# Nanobody mutations at an arabinanase interface

The target was the extracellular endo-alpha-(1->5)-L-arabinanase C-terminal domain-containing protein from Gammaproteobacteria.

Target sequence: MKKALTILLSMLLAGIAHGADLSSASLSGKWTFTHMILDGEKTVPVNLGMEFLPSGEVVNYSRAGKEKNRGNYVIDQGVITYTDKRGPQRWEVKQFDGDTLIVDHKGAEMFFTRP

Starting nanobody, numbered sequentially along the chain: QVQLVESGGGLVQAGDSLRLSCAASGRTFNIYAMAWFRQAPGKEREFVAAIEWIGDDTYYADSVRGRFTISKDNAKNTVNLRMNSLKSEDTAIYYCAAILDPFSLGTDDPDGVDYWGQGTQVTVSS

All structures and changes in binding were computed, and none was measured.

## CDR3 and the neighbouring loops

Step 1, Y59→E + G106→K, gave a far poorer predicted binder than the starting nanobody, which remained the template. Binder Y59 in CDR2 had rested against target R86, while G106 in CDR3 lay at the edge of contact with target N69, D84, K85 and R86. The variant could not be placed reliably. A lysine may have been crowded or repelled beside those basic residues, but its effect could not be separated from the loss of the tyrosine.

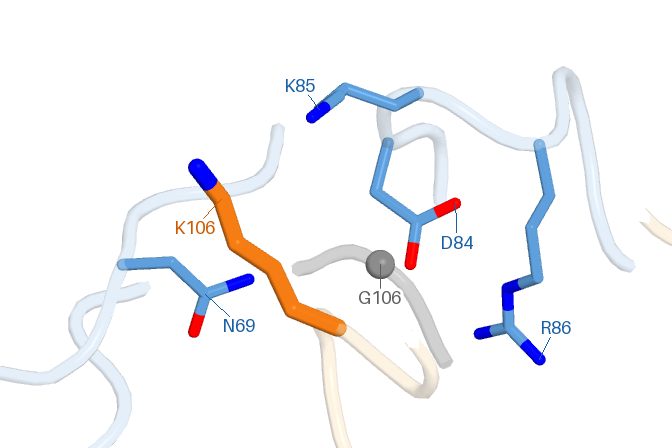
Binder G106→K, overlaid on the template's pose near target N69, D84, K85 and R86, with the old side chain gray, the new one orange and target residues blue. The close-ups each come from a single predicted structure, whose polar contacts are dashed; the text goes by what most predictions agree on, which may be fewer bonds.

In step 2, the CDR3 pair L100→Y + G106→E ranked far worse and was discarded. Binder L100 had only grazed target M36 and V46, and no dependable complex emerged after the change. Opposite charges at position 106 had now accompanied the same result, suggesting a need for glycine's small size or backbone freedom, although each came with another mutation.

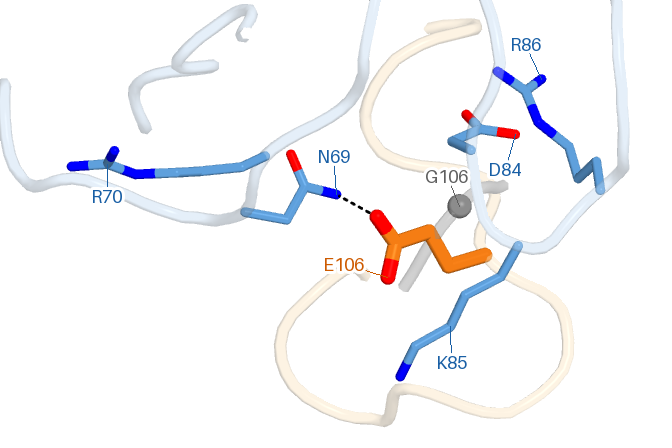
Binder G106→E beside target N69, R70, D84, K85 and R86.

With F29→L + F103→I in step 3, the modelled interface improved, and the variant became the template. In CDR1, binder F29 had scarcely reached target K42, whereas L29 packed against it and formed a backbone hydrogen bond. In CDR3, I103 kept the phenylalanine's contacts with target F33, M50, Y82 and W91, exchanging N60 and F112 for L48 and M110. Binder P102 also gained packing against target H105 and M36, while binder D108 lost its salt bridge to target K85. The branched isoleucine may have fitted the hydrophobic pocket better, but either mutation could have supplied the gain.

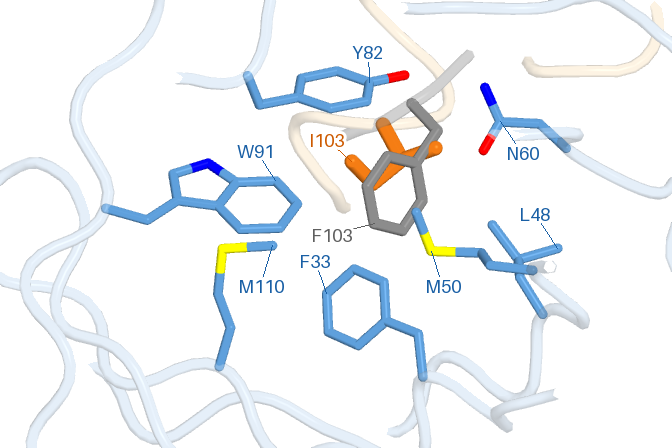
Binder F103→I among target F33, L48, M50, N60, Y82, W91 and M110.

Step 4 introduced E52→V + I103→S, which was expected to be a much weaker binder and was not kept. Binder E52 in CDR2 had formed a salt bridge with target K106, and binder I103 had occupied the hydrophobic pocket. The variant had no reliable placement, plausibly because valine could not pair with a charge and serine was too small and polar for the pocket.

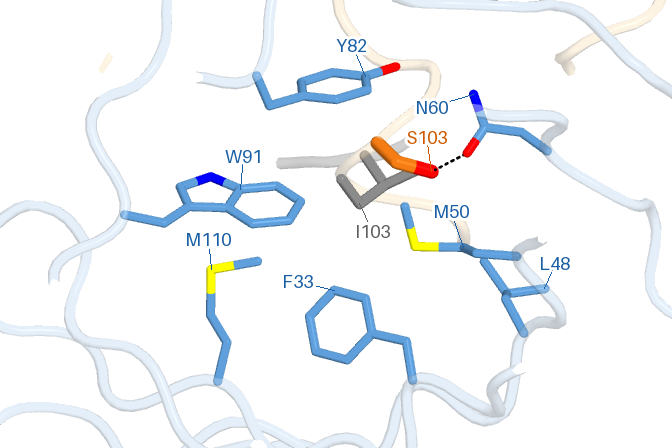
Binder I103→S with target F33, L48, M50, N60, Y82, W91 and M110.

The single CDR3 mutation P102→Q, step 5, ranked worse, so proline stayed. It had packed against target M36, H105 and M110. Glutamine retained the M110 contact and a backbone hydrogen bond to target R86, and added hydrogen bonds to target Q89 and H105. However, the packing against M36 and H105 disappeared, as did the hydrogen bond from binder Y32 to H105. The new polar contacts apparently did not make up for proline's fit and rigidity.

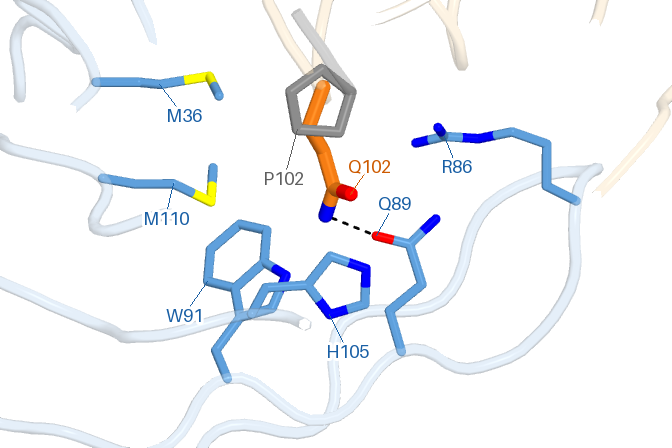
Binder P102→Q near target M36, R86, Q89, W91, H105 and M110.

## The rim around the hydrophobic pocket

Step 6, D114→E near the end of CDR3, produced a better predicted binder and was carried forward. Aspartate had formed a salt bridge with target R63, whereas the longer glutamate made no lasting contact with the target. Elsewhere, binder D111 gained a salt bridge with target K68, and binder L29 lost its hold on target K42. The benefit may have come from an adjustment of the loop, but the contacts did not clearly explain it.

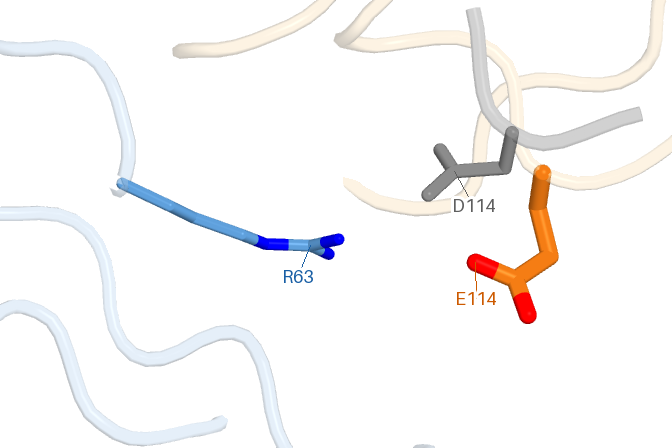
Binder D114→E and target R63.

After D101→I + G106→F in step 7, the nanobody was far less likely to bind, by the model, and the template stood. Binder D101 in CDR3 had lain against target F33 and V46, a nonpolar surface that might have suited isoleucine. Yet no trustworthy pose was found. A bulky ring in place of G106 was a plausible cause, leaving the effect at position 101 unresolved.

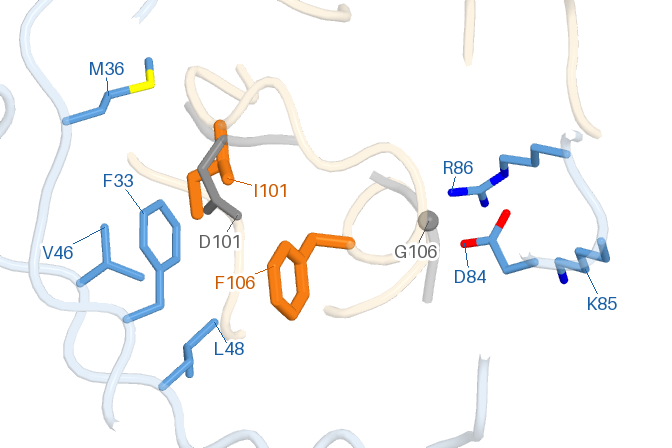
Binder D101→I + G106→F with target F33, M36, V46, L48, D84, K85 and R86.

Step 8 combined Y32→W + L105→F, and the result, expected to be a stronger binder, became the template. In CDR1, Y32 had packed against and hydrogen-bonded to target H105. Tryptophan gave up that bond but spread its larger ring over target M36, H105, K106 and A108. In CDR3, F105 kept leucine's packing against target R86 and added a backbone hydrogen bond to it. R86 also gained packing from binder framework residue F47, a backbone hydrogen bond from T107 and a salt bridge from D108, while losing its bond to binder P102. Broader aromatic surfaces probably suited both sites, although neither mutation was tested alone.

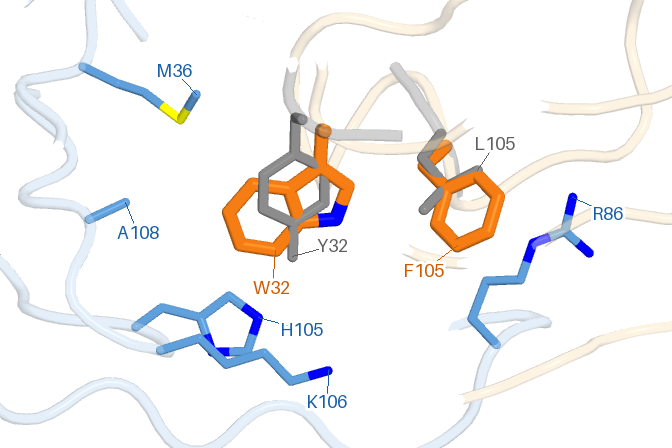
Binder Y32→W + L105→F with target M36, R86, H105, K106 and A108.

In step 9, N30→R + T107→E caused the modelled interface to deteriorate, and neither mutation was retained. Binder N30 in CDR1 had packed against target V44, while arginine instead touched target T43 and formed a salt bridge with E41. In CDR3, E107 traded threonine's backbone hydrogen bond to target R86 for a salt bridge to K68 and a hydrogen bond to N69. Binder D108 also lost its packing and salt bridge with target K85, both present in the template by then. Charge pairs at a rim compete with water, and the new ones may have been worth less than the contacts they displaced.

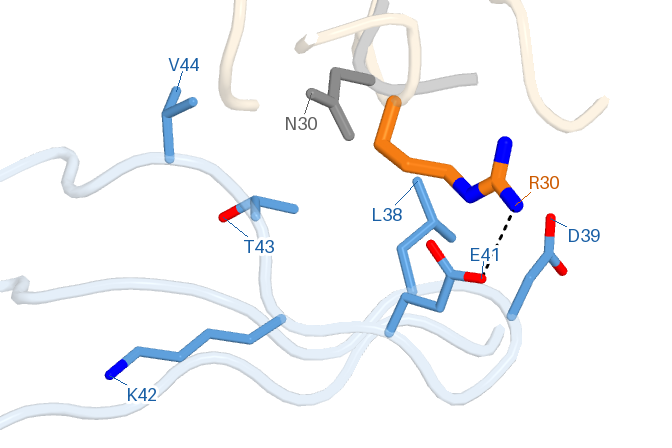
Binder N30→R beside target L38, D39, E41, K42, T43 and V44.

## The pocket-facing residues of CDR3

Step 10, E52→S + I103→G, ranked far worse and was dropped. Serine removed the charge that paired with target K106, and glycine removed the side chain lying among target F33, L48, M50, Y82, W91 and M110. The model found no convincing arrangement of the complex. As in step 4, both sites changed together, so their shares of the loss were unknown.

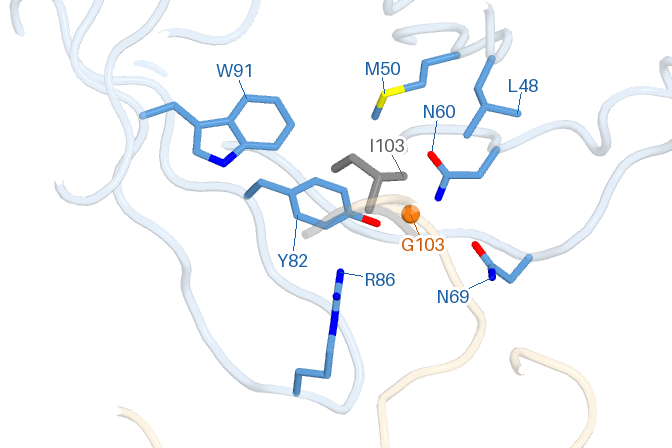
Binder I103→G with target L48, M50, N60, N69, Y82, R86 and W91.

On its own in step 11, P102→S made a far poorer predicted binder, leaving the template unchanged. Proline had packed against target M36, H105 and M110, with a backbone hydrogen bond to target Q89. The serine variant could not be positioned with confidence. Together with the glutamine result, this suggested that the ring mattered as a nonpolar surface, a restraint on the loop, or both.

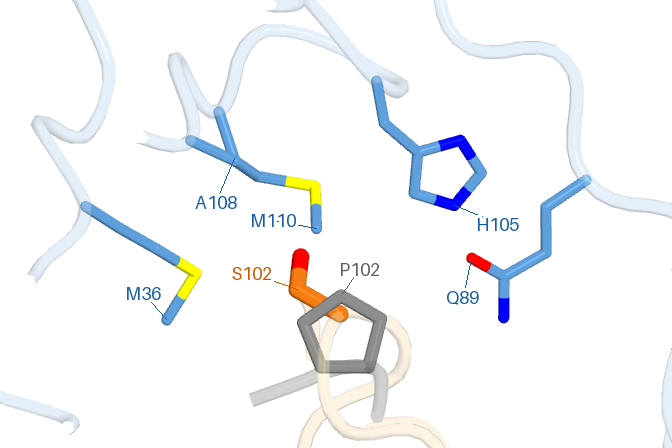
Binder P102→S near target M36, Q89, H105, A108 and M110.

The variant of step 12, N30→G + I103→G, was much less likely to bind, by the model, and was set aside. It lacked the side chains that had met target V44 and filled the pocket, and its binding mode was uncertain. An emptied pocket would fit step 10 as well, though added flexibility in CDR1 could have contributed.

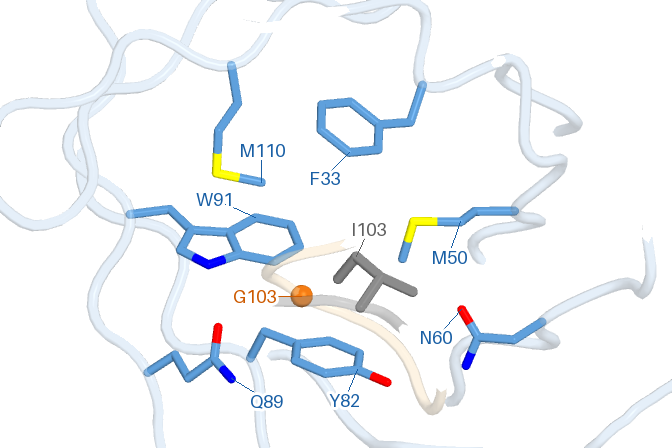
Binder I103→G among target F33, M50, N60, Y82, Q89, W91 and M110.

Step 13 paired N30→R + I103→F and ranked far worse, so the template was kept. The same contacts, with target V44 and the pocket, were at stake, and no reliable pose resulted. Arginine at position 30 had allowed a defined complex in step 9, as had phenylalanine at 103 in the starting design. The ring may have fitted less well after the intervening mutations, but the contacts did not account for so large a loss.

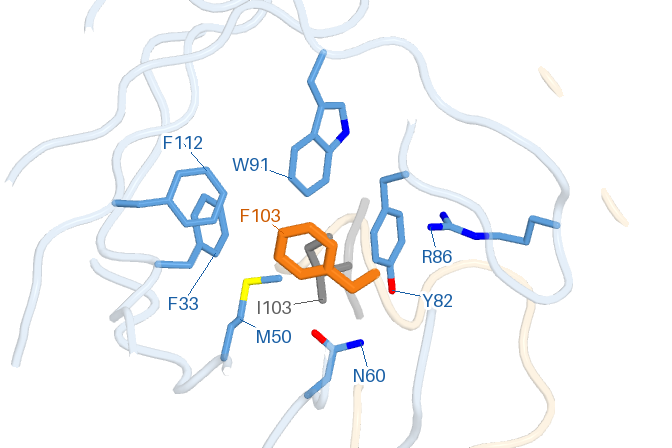
Binder I103→F with target F33, M50, N60, Y82, R86, W91 and F112.

## The loops around target R86 and K106

With Y59→R + G106→I in step 14, the modelled interface deteriorated sharply, and the pair was rejected. Binder Y59 had packed against target R86, whereas R59, carrying the same charge as that residue, hardly reached it. I106, like glycine, only skimmed target N69 and D84 to R86. Binder F47 and T107 lost their contacts with R86, and binder D108 lost its packing against target K85. Charge repulsion, strain at position 106 or both may have loosened this patch.

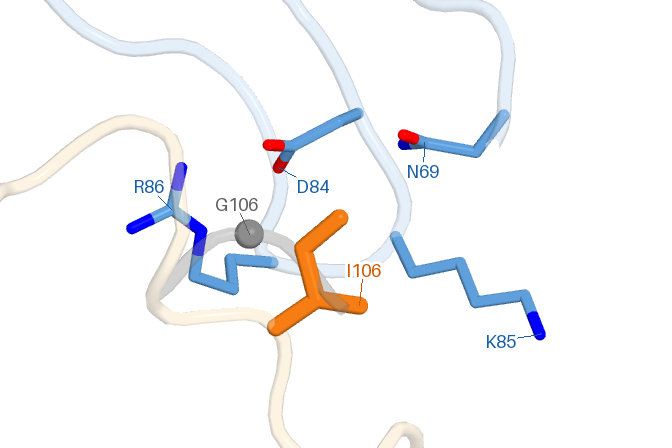
Binder G106→I beside target N69, D84, K85 and R86.

Step 15, E52→D + I103→L, was expected to be a much weaker binder and was not adopted. Binder D52 still formed the salt bridge to target K106, but L103 kept only target M50 and W91 of isoleucine's pocket partners. The pose shifted, and although binder D101 gained a salt bridge to target K68, binder W32, F47 and P102 lost packing against target K106, R86 and H105, respectively. Charge and hydrophobicity were conserved, so side-chain reach or branching probably mattered.

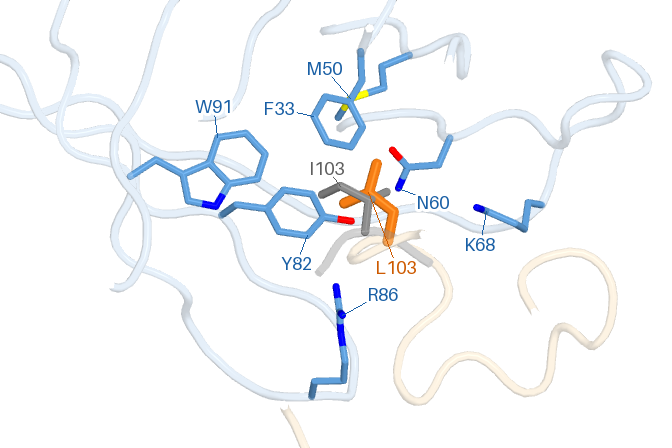
Binder I103→L with target F33, M50, N60, K68, Y82, R86 and W91.

In step 16, I54→G in CDR2 ranked worse, and isoleucine was retained. It had made only glancing contact with target L38 and K106, and glycine made none that persisted. Binder F47 lost its packing against target R86, while binder E114 gained a salt bridge to target R63. Isoleucine may have supported the shape of CDR2 more than its light contacts implied.

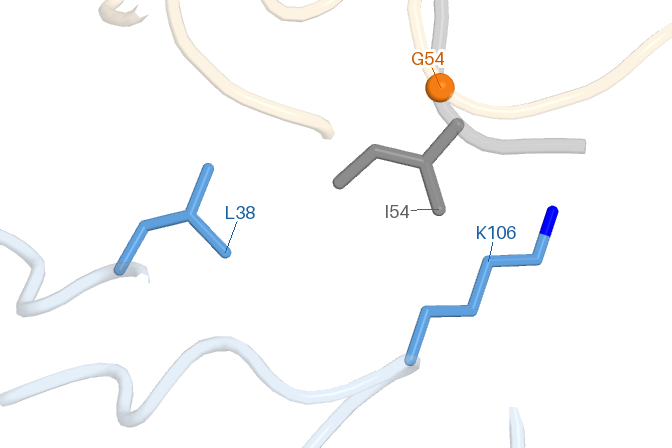
Binder I54→G near target L38 and K106.

F105→R, step 17, yielded a far poorer predicted binder and was not carried forward. Arginine preserved phenylalanine's packing and backbone hydrogen bond with target R86. It added a salt bridge to target D84, packing against Q89 and a hydrogen bond to the backbone of G87. These contacts did not explain the decline. One possibility was that holding a positive charge against R86, partly away from water, cost more than the new bonds returned.

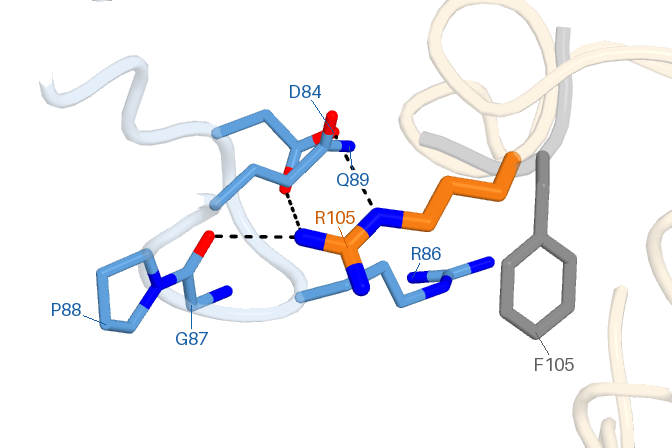
Binder F105→R with target D84, R86, G87, P88 and Q89.

Step 18, L29→P + P102→Y, left the nanobody far less likely to bind, by the model, and was discarded. Binder L29 had again been resting against target K42, and binder P102 against target M36, H105 and M110. The variant's placement was unresolved. Replacing P102 had been unfavorable alone and probably contributed here, while a new proline could also have distorted CDR1.

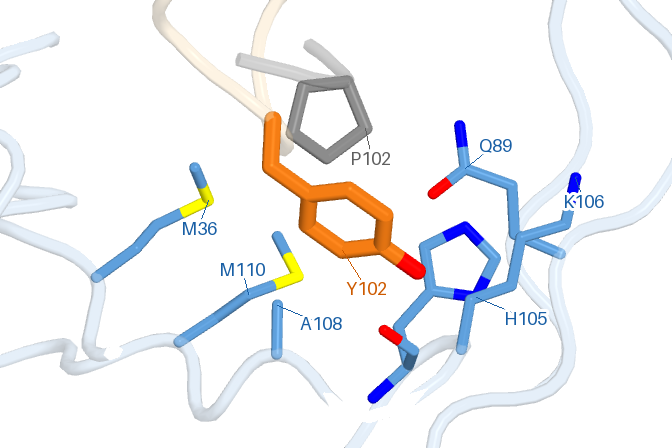
Binder P102→Y, overlaid on the template's pose near target M36, Q89, H105, K106, A108 and M110.

## The interface as a whole

The best design was the template from step 8, carrying F29→L + Y32→W + F103→I + L105→F + D114→E. It ranked far better than the starting nanobody, and its interface was predicted with confidence.

Final sequence: QVQLVESGGGLVQAGDSLRLSCAASGRTLNIWAMAWFRQAPGKEREFVAAIEWIGDDTYYADSVRGRFTISKDNAKNTVNLRMNSLKSEDTAIYYCAAILDPISFGTDDPDGVEYWGQGTQVTVSS

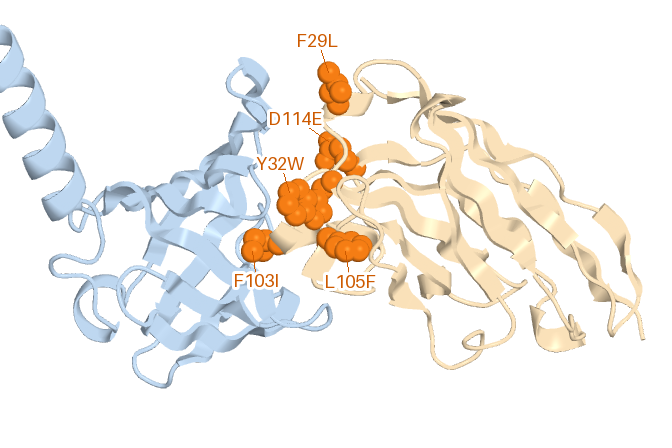
The whole final complex, with the target pale blue, the binder pale orange and side chains that differ from the start shown as orange spheres.

The predictions favored a nonpolar centre in CDR3, with binder I103 in the pocket formed by target F33, L48, M50, Y82, W91 and M110, and rigid P102 beside it. Around this centre they favored aromatic side chains, with binder W32 over target M36 and H105, and binder F105, Y59 and F47 against target R86. Acidic residues complemented the basic rim, binder E52 and D57 pairing with target K106, and binder D108 with target K85 and R86. Binder L29 and N30 lay against target K42 and V44. Single mutations supported proline at 102, phenylalanine over arginine at 105, isoleucine over glycine at 54 and glutamate over aspartate at 114. The other preferences rested on paired mutations or on contacts alone.

The predictions argued against replacing binder P102 and against positive charge next to target R86. Less directly, they disfavored any side chain at 106, a shorter or uncharged residue at 52, and glycine, serine, leucine or phenylalanine at 103. They favored preserving close packing and loop shape over adding hydrogen bonds or salt bridges at their expense.